Researcher: Which surface does the binder cover on the target, the bacterial phosphohistidine phosphatase SixA? These are the chains.
Target: MRELYLLRHAKSSWDDPALADHDRPLSGRGERAAPLMGRYMAEQGLFPDHVLVSPARRTRRTWKLLASELGQGYSEAEFHDDIYNASADRLLTLLRQVPDDVARVLLVGHNPGLEDLASSLADEDSDADAAARMREKYPTAALACFEVQEQWSALDHGTACLTRFVVPRALEMDAE
Starting binder: SFEDYKRRHPDDADALESLLRIAVREGNRELIREIRDYLESGEGGEEIAAFYAVLRQQYPELLEQ

The two are predicted to dock like this:
Amino acid sequence: MRELYLLRHAKSSWDDPALADHDRPLSGRGERAAPLMGRYMAEQGLFPDHVLVSPARRTRRTWKLLASELGQGYSEAEFHDDIYNASADRLLTLLRQVPDDVARVLLVGHNPGLEDLASSLADEDSDADAAARMREKYPTAALACFEVQEQWSALDHGTACLTRFVVPRALEMDAE
Amino acid sequence: SFEDYKRRHPDDADALESLLRIAVREGNRELIREIRDYLESGEGGEEIAAFYAVLRQQYPELLEQ
Repeated sequence: MRELYLLRHAKSSWDDPALADHDRPLSGRGERAAPLMGRYMAEQGLFPDHVLVSPARRTRRTWKLLASELGQGYSEAEFHDDIYNASADRLLTLLRQVPDDVARVLLVGHNPGLEDLASSLADEDSDADAAARMREKYPTAALACFEVQEQWSALDHGTACLTRFVVPRALEMDAE
Repeated sequence: SFEDYKRRHPDDADALESLLRIAVREGNRELIREIRDYLESGEGGEEIAAFYAVLRQQYPELLEQ
């Protein structure tokens, strides 16, 4: 059985208008949300063995903070230019190239491409509440978790079962 | 549709910039025009307005397709 984790990068900052988009940092809120999501993944046993990250500063920093909580190294990720502001079709193409012996993939990317991919992948057996919440809003640092029944090369519309959709705000409320 | 996009992303500059860059990469002139009209309308929130200011100053070519 294969698993796919789709993580939207944590909240970025628009405070410095002179920065290139690729170089925009996380906001203070984003710096707090990313480790919170990493702790959730560790507590739930969601440990990726193949990590694909957009090379933008906001996605790289999200992974760095997440990896620390997972007990994984920053350099365990592959950084792919193809993920940077990618459409859903581009993301799907990249995921289909993952070796079939990989069990658990994490992809850290950008909306709307990421949320469009997630919505397209979800099959009719998906958790109905998770799917509804995901389609309503896919905020920064939100995590969608899928079970993938087939090989990665067969990934397509409606071929994955959404089992969880987790947002940082929900975890902040539970931590109270 | 772009109307559905706006409903899902009422003040999400990261997503709007990504959508614009996808539209430019794909040559989707209609979507670029819809995004431009939205930005020029002033109906977006504070984050969208900040993005528009950055875009006009640093990346005007993205709107000139």

Modeller: It covers a patch of loops and helix ends with mixed character. The target offers an aromatic side chain, W14, beside K11, S12 and P17. Around it lie the basic R24 and R58 and the acidic D21. Further along come the loop N85-A86-S87, then N111 and P112, with E115 nearby. The binder lays its helix 2 across the middle: its A13 and E17 meet W14, its D14 pairs with R24 and R58, its S18 and I22 meet the N85 loop, and its A15 and L19 rest on N111 and P112. Its helix 4 adds E47, F51 and V54 around W14 and P17. Everything said here about structure and stability is a model's computed expectation, plausible but not tested by experiment.

Researcher: Start with helix 2 of the binder. If A13->V went in, would the complex with the target be more or less stable?

Modeller: Much less stable, by prediction, so the incumbent keeps A13. Both side chains pack against the target's W14, so that contact survives. What disappears is nearby: the binder's D14 loses its salt bridge with R58, and its E17 loses the one with R24. Perhaps the bulkier valine disturbs its neighbours.

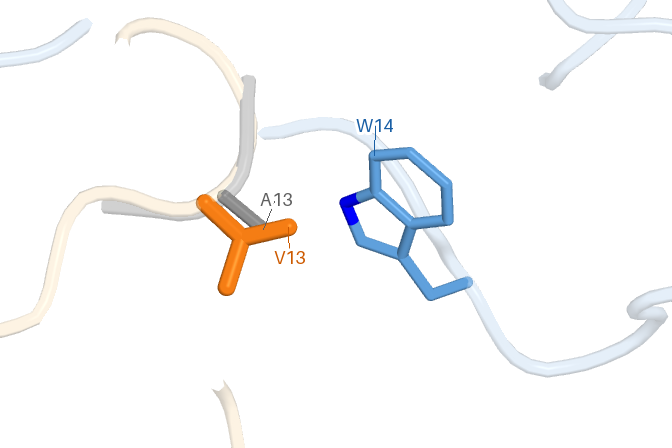
A13->V beside the target's W14, with the old side chain in gray, the new one in orange and the target in blue. Only one of the repeated predictions is pictured each time, with dashes for its possible hydrogen bonds; the text counts only contacts that most of the models share.

Researcher: Next, I22->H, also on helix 2. Is this mutation likely to hurt the interaction with the target?

Modeller: Yes, it is predicted to hurt it badly, and I22 stays. In the incumbent, I22 lies against the target's N85, A86 and S87. With histidine the model cannot settle on a reliable placement, so no new contacts can be read. A plausible reason is that the more polar ring replaces greasy contact poorly.

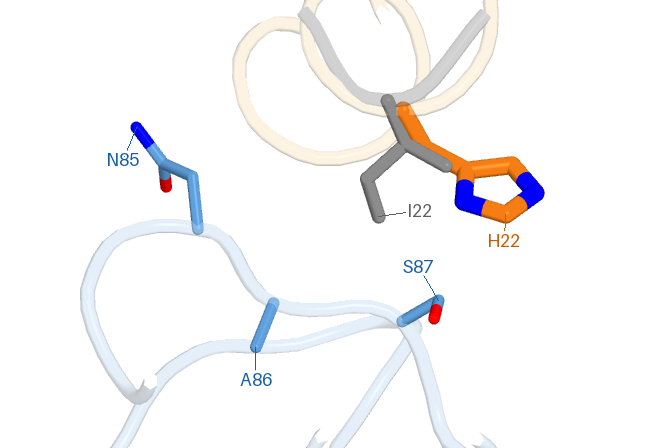
I22->H laid onto the earlier design's pose, near the target's N85, A86 and S87.

Researcher: If we make S18->F, do we lose affinity?

Modeller: No, predicted affinity is about the same, and the incumbent stands. S18 hydrogen-bonds to the target's N85 and to the backbone of N111. F18 gives up both bonds but packs across Y84, N85 and H110. The broad aromatic contact may roughly repay the lost polar ones, even though the binder's I22 loses its contacts with N85 and A86.

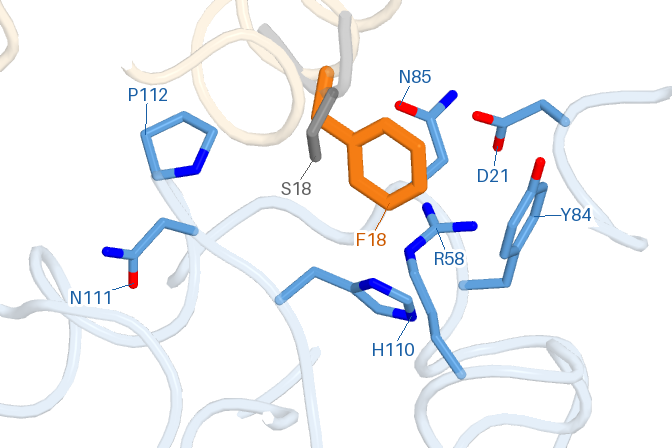
S18->F on the binder, with the target's D21, R58, Y84, N85, H110, N111 and P112.

Researcher: Will the target be bound less tightly after A15->G?

Modeller: Yes, far less tightly, according to the prediction, so A15 remains. Its methyl group packs on the target's N111, whereas glycine makes only marginal contact with R8, N111 and P112. The binder's D14 and E17 also lose salt bridges with R58 and R24. Glycine has no side chain to fill the space and tends to loosen a helix, which may be why the loss is so large.

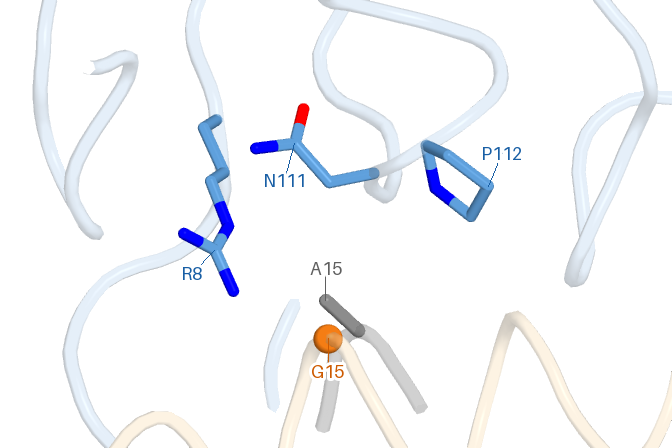
A15->G near the target's R8, N111 and P112.

Researcher: Now a paired candidate: Y5->F on helix 1 and A50->K on helix 4. Is the complex more or less stable with both?

Modeller: More stable, by prediction, and the pair becomes the incumbent. F5 still packs on the target's P112, as Y5 did. A50 had no steady partner, while K50 packs on W14 and forms a salt bridge with the target's D15. That opposite-charge pairing may help, but the two mutations came together, so neither can claim the gain yet.

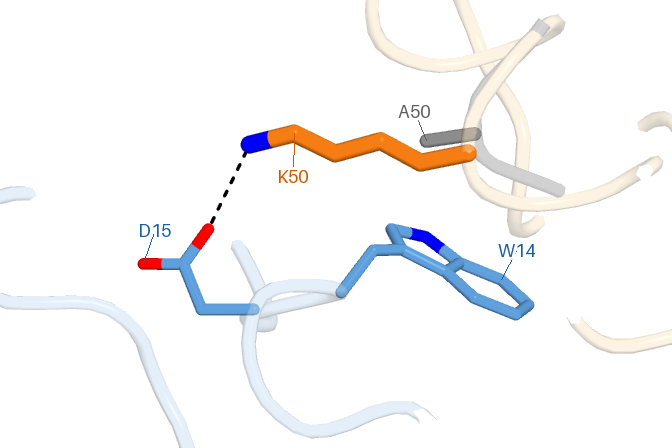
A50->K on the binder, with the target's W14 and D15.

Researcher: Back to position 18, with a smaller change. Is S18->T likely to hurt the interaction?

Modeller: Yes, the model expects a large loss, and S18 stays. T18 keeps the hydrogen bond to the target's N85 and packs on N85, N111 and P112, but the bond to the backbone of N111 is gone. The binder's I22 also loses contact with A86 and S87. These changes point the right way, yet they don't fully explain so large a drop, since S18->F lost more hydrogen bonds at little cost.

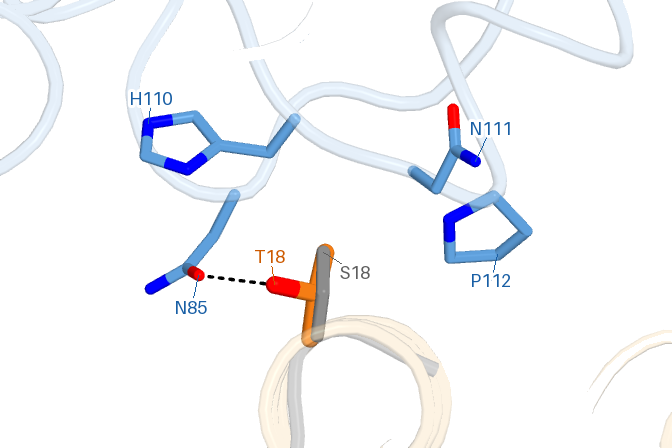
S18->T near the target's N85, H110, N111 and P112.

Researcher: If we make K50->H in the incumbent, do we lose affinity?

Modeller: Yes, predicted affinity falls, so K50 is kept. H50 finds no steady partner on the target, and both the packing on W14 and the salt bridge with D15 vanish. The likely reason is the loss of lysine's long, positively charged reach. This also suggests that K50 contributes to the earlier paired gain, though Y5->F remains untested alone.

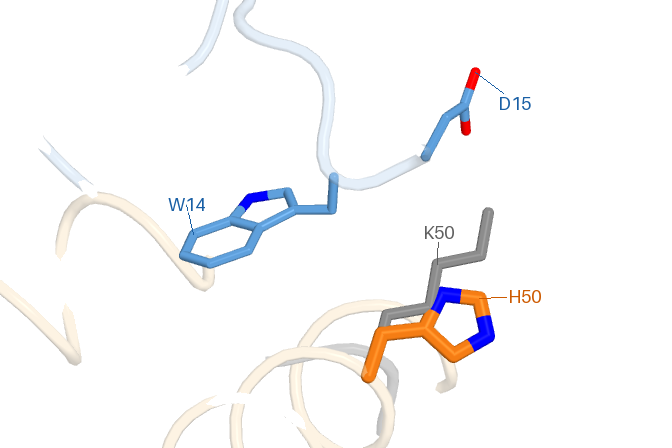
K50->H, with the target's W14 and D15.

Researcher: What about swapping charges, with E17->R and K50->E together? Will the target be bound less tightly?

Modeller: Yes, far less tightly in the prediction, and neither mutation is carried forward. E17 has salt bridges with the target's R24 and R58, and R17 keeps only packing on D21. E50 just grazes W14 and loses the bond with D15. Reversing both charges probably sets like against like, but the pair doesn't show how the damage divides.

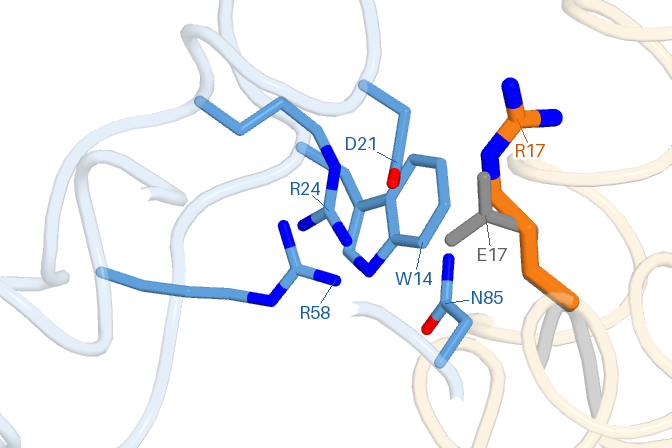
E17->R on the binder, with the target's W14, D21, R24, R58 and N85.

Researcher: And A13->S? Is the complex more or less stable?

Modeller: Much less stable, as modelled, so A13 holds its place. S13 still packs on the target's W14 and even adds a hydrogen bond to it. Meanwhile the binder's K50 loses its packing on W14 and E17 loses its packing on D21. The polar hydroxyl may suit this aromatic neighbour less well than a plain methyl, despite the extra bond.

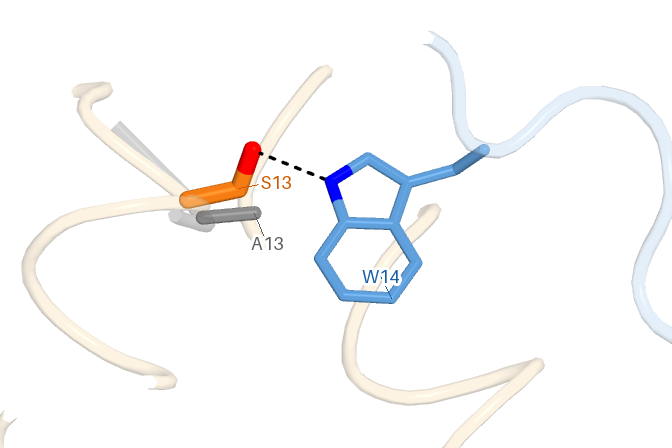
A13->S beside the target's W14.

Researcher: D11->N sits in the loop before helix 2. Is it likely to hurt the interaction?

Modeller: No, the interaction is predicted to stay about the same, and the incumbent is unchanged. D11 is only in loose reach of the target's K11, and N11 has no steady contact at all. With so little at stake, removing the charge probably matters little.

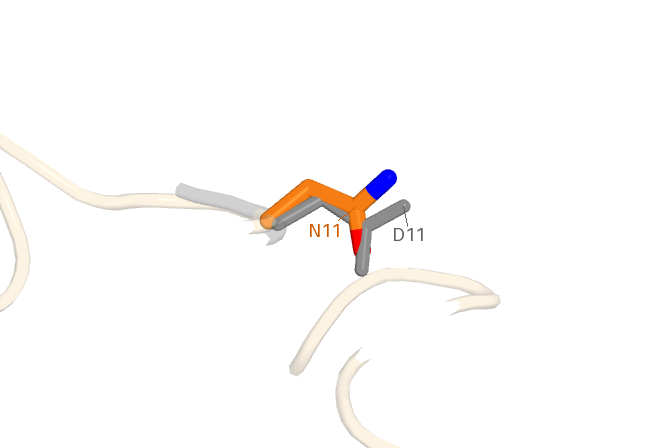
D11->N on the binder, with no target residue close enough to be drawn.

Researcher: If we make D14->E and R25->F together, do we lose affinity?

Modeller: Yes, a plain loss is predicted, and both are set aside. E14 still reaches the target's H9, S12 and R24, but trades its salt bridge with R58 for one with R8. F25 packs on R90 and gives up the hydrogen bond to the backbone of N85. The binder's K50 also loses its salt bridge with D15. The longer acid may upset a well-fitted network, but the pair cannot separate that from the change at 25.

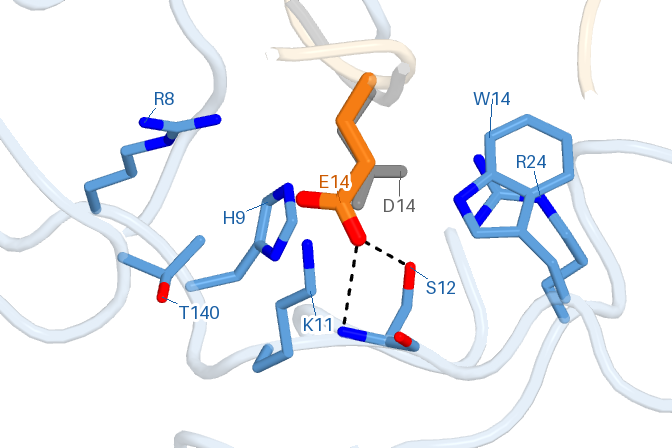
D14->E, with the target's R8, H9, K11, S12, W14, R24 and T140.

Researcher: Another pair, S18->V with V54->K on helix 4. Will the target be bound less tightly?

Modeller: Yes, less tightly, by prediction, so S18 and V54 stay. V18 packs on the target's N85, N111 and P112 but makes neither of serine's hydrogen bonds. K54 touches W14 and P17 and bonds to the backbone of L19, yet sits near the like-charged R24. Either the lost bonds or that repulsion could be to blame; the pair does not say which.

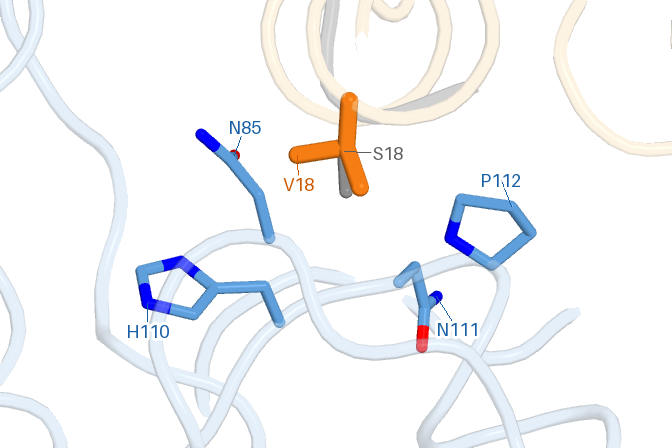
S18->V near the target's N85, H110, N111 and P112.

Researcher: Suppose D11->S and D14->V go in together. More stable or less?

Modeller: Much less stable, the model predicts, and the incumbent keeps both aspartates. D14 has salt bridges with the target's R24 and R58, a hydrogen bond to S12 and contact with H9. V14 merely packs on R58. Losing the negative charge between two arginines is the likelier cause, since D11->N changed little, although serine at 11 was not tried alone.

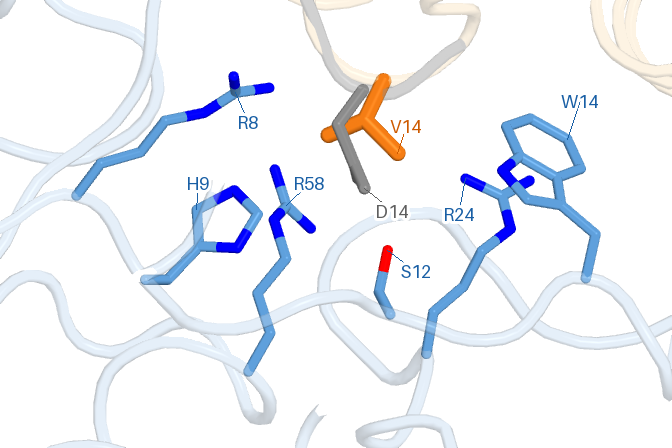
D14->V, with the target's R8, H9, S12, W14, R24 and R58.

Researcher: On helix 4, is F51->L likely to hurt the interaction with the target?

Modeller: No, it should actually help, by prediction, and L51 joins the incumbent. Both side chains pack on the target's W14. Elsewhere the binder's R8 gains a salt bridge with D116 and I22 regains N85, while D14 loses its bond with R24 and K50 its bond with D15. Leucine may simply fit better beside W14, but the mixed contacts don't settle the reason.

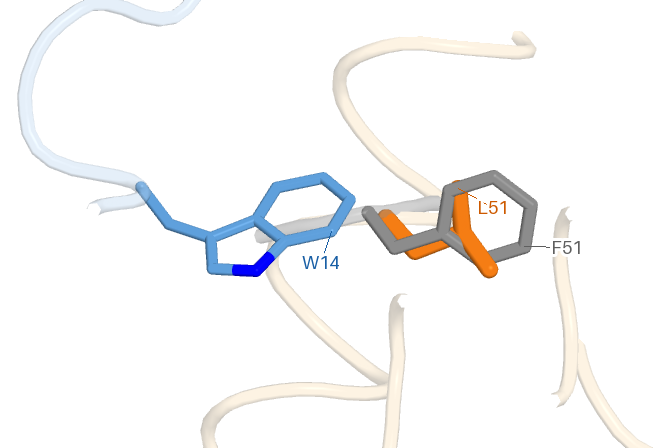
F51->L beside the target's W14.

Researcher: If we make R25->D, do we lose affinity?

Modeller: No, predicted affinity is roughly kept, without a gain, so R25 stays. R25 bonds to the backbone of the target's N85 but sits close to the like-charged R90. D25 forms a salt bridge with R90 instead and drops the N85 bond. Those effects may balance, with the binder's R8 also losing its bond to D116.

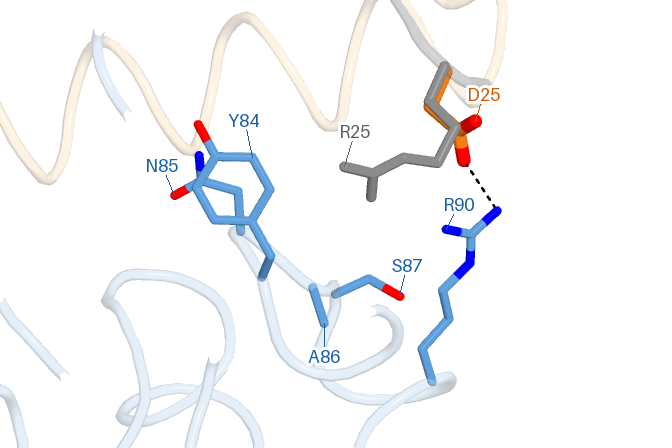
R25->D, with the target's Y84, N85, A86, S87 and R90.

Researcher: Will the target be bound less tightly after E17->N?

Modeller: No, about equally tightly, in the model's view, and E17 is retained. E17 pairs with the target's R24 but lies near the like-charged D21. N17 gives up the salt bridge, hydrogen-bonds to D21 and packs on W14. The binder's D14 takes up R24, which may cover the loss.

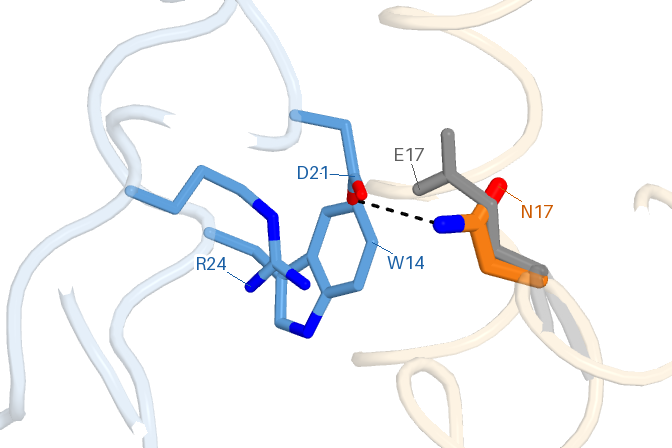
E17->N, with the target's W14, D21 and R24.

Researcher: Then E17->L with R21->W, both on helix 2. Is that more or less stable?

Modeller: About equally stable, by prediction, so neither is adopted. L17 packs on the target's D21 without the salt bridge to R24, which the binder's D14 again picks up. W21 packs on N85, as R21 did, while I22 loses its contact there. The gains and losses may cancel, but the individual effects stay hidden.

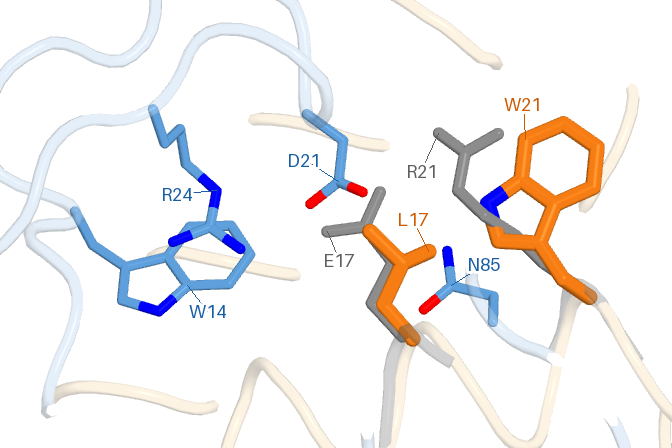
E17->L and R21->W, with the target's W14, D21, R24 and N85.

Researcher: And H9->Y, in the loop after helix 1? Is it likely to hurt the interaction?

Modeller: No, the interaction is expected to stay about the same, and H9 remains. Both residues hydrogen-bond to the target's E115. Y9 also packs on E115 and bonds to the backbone of Y138, but the binder's R8 loses its salt bridge with D116. The larger ring's extra contact may be offset by that loss.

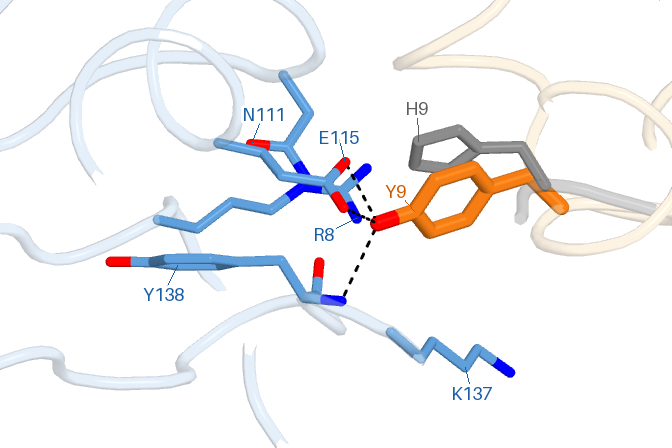
H9->Y, with the target's R8, N111, E115, K137 and Y138.

Researcher: Which candidate is best overall, then?

Modeller: The one with Y5->F, A50->K and F51->L, predicted to bind better than the starting design.
Best binder: SFEDFKRRHPDDADALESLLRIAVREGNRELIREIRDYLESGEGGEEIAKLYAVLRQQYPELLEQ

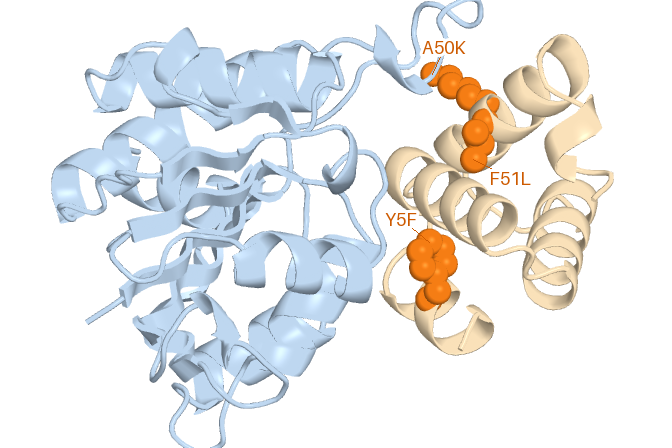
The whole complex, target in pale blue and binder in pale orange, with the side chains that differ from the start as orange spheres.

Researcher: So what does this target want from a binder?

Modeller: The predictions favor a helix 2 that stays small where it is close and charged where the target is charged. Alanine at 13 suits W14 better than valine or serine, and alanine at 15 fills a space beside N111 that glycine leaves open. Position 14 wants a negative charge for R24 and R58; aspartate looks best, though both alternatives came with partners. Position 22 wants a greasy side chain against the N85 loop, and histidine is one to avoid.

Position 18 is less tidy. Serine is a sound choice and phenylalanine is tolerated, but threonine is strongly disfavored and valine did poorly in a pair. At 17, the negative charge appears dispensable, while arginine is risky, having failed alongside a reversal at 50.

On helix 4, leucine at 51 is favored over phenylalanine against W14. Lysine at 50 beats histidine, although its salt bridge with D15 is absent from the best design's pose, so its benefit there is less certain. Valine at 54 rests on P17, and lysine there remains doubtful. Phenylalanine at 5 keeps the contact with P112, but its own share of the gain is unknown. Positions 9, 11 and 25 tolerate the single changes tried, so they look like places to vary rather than the core of the interface.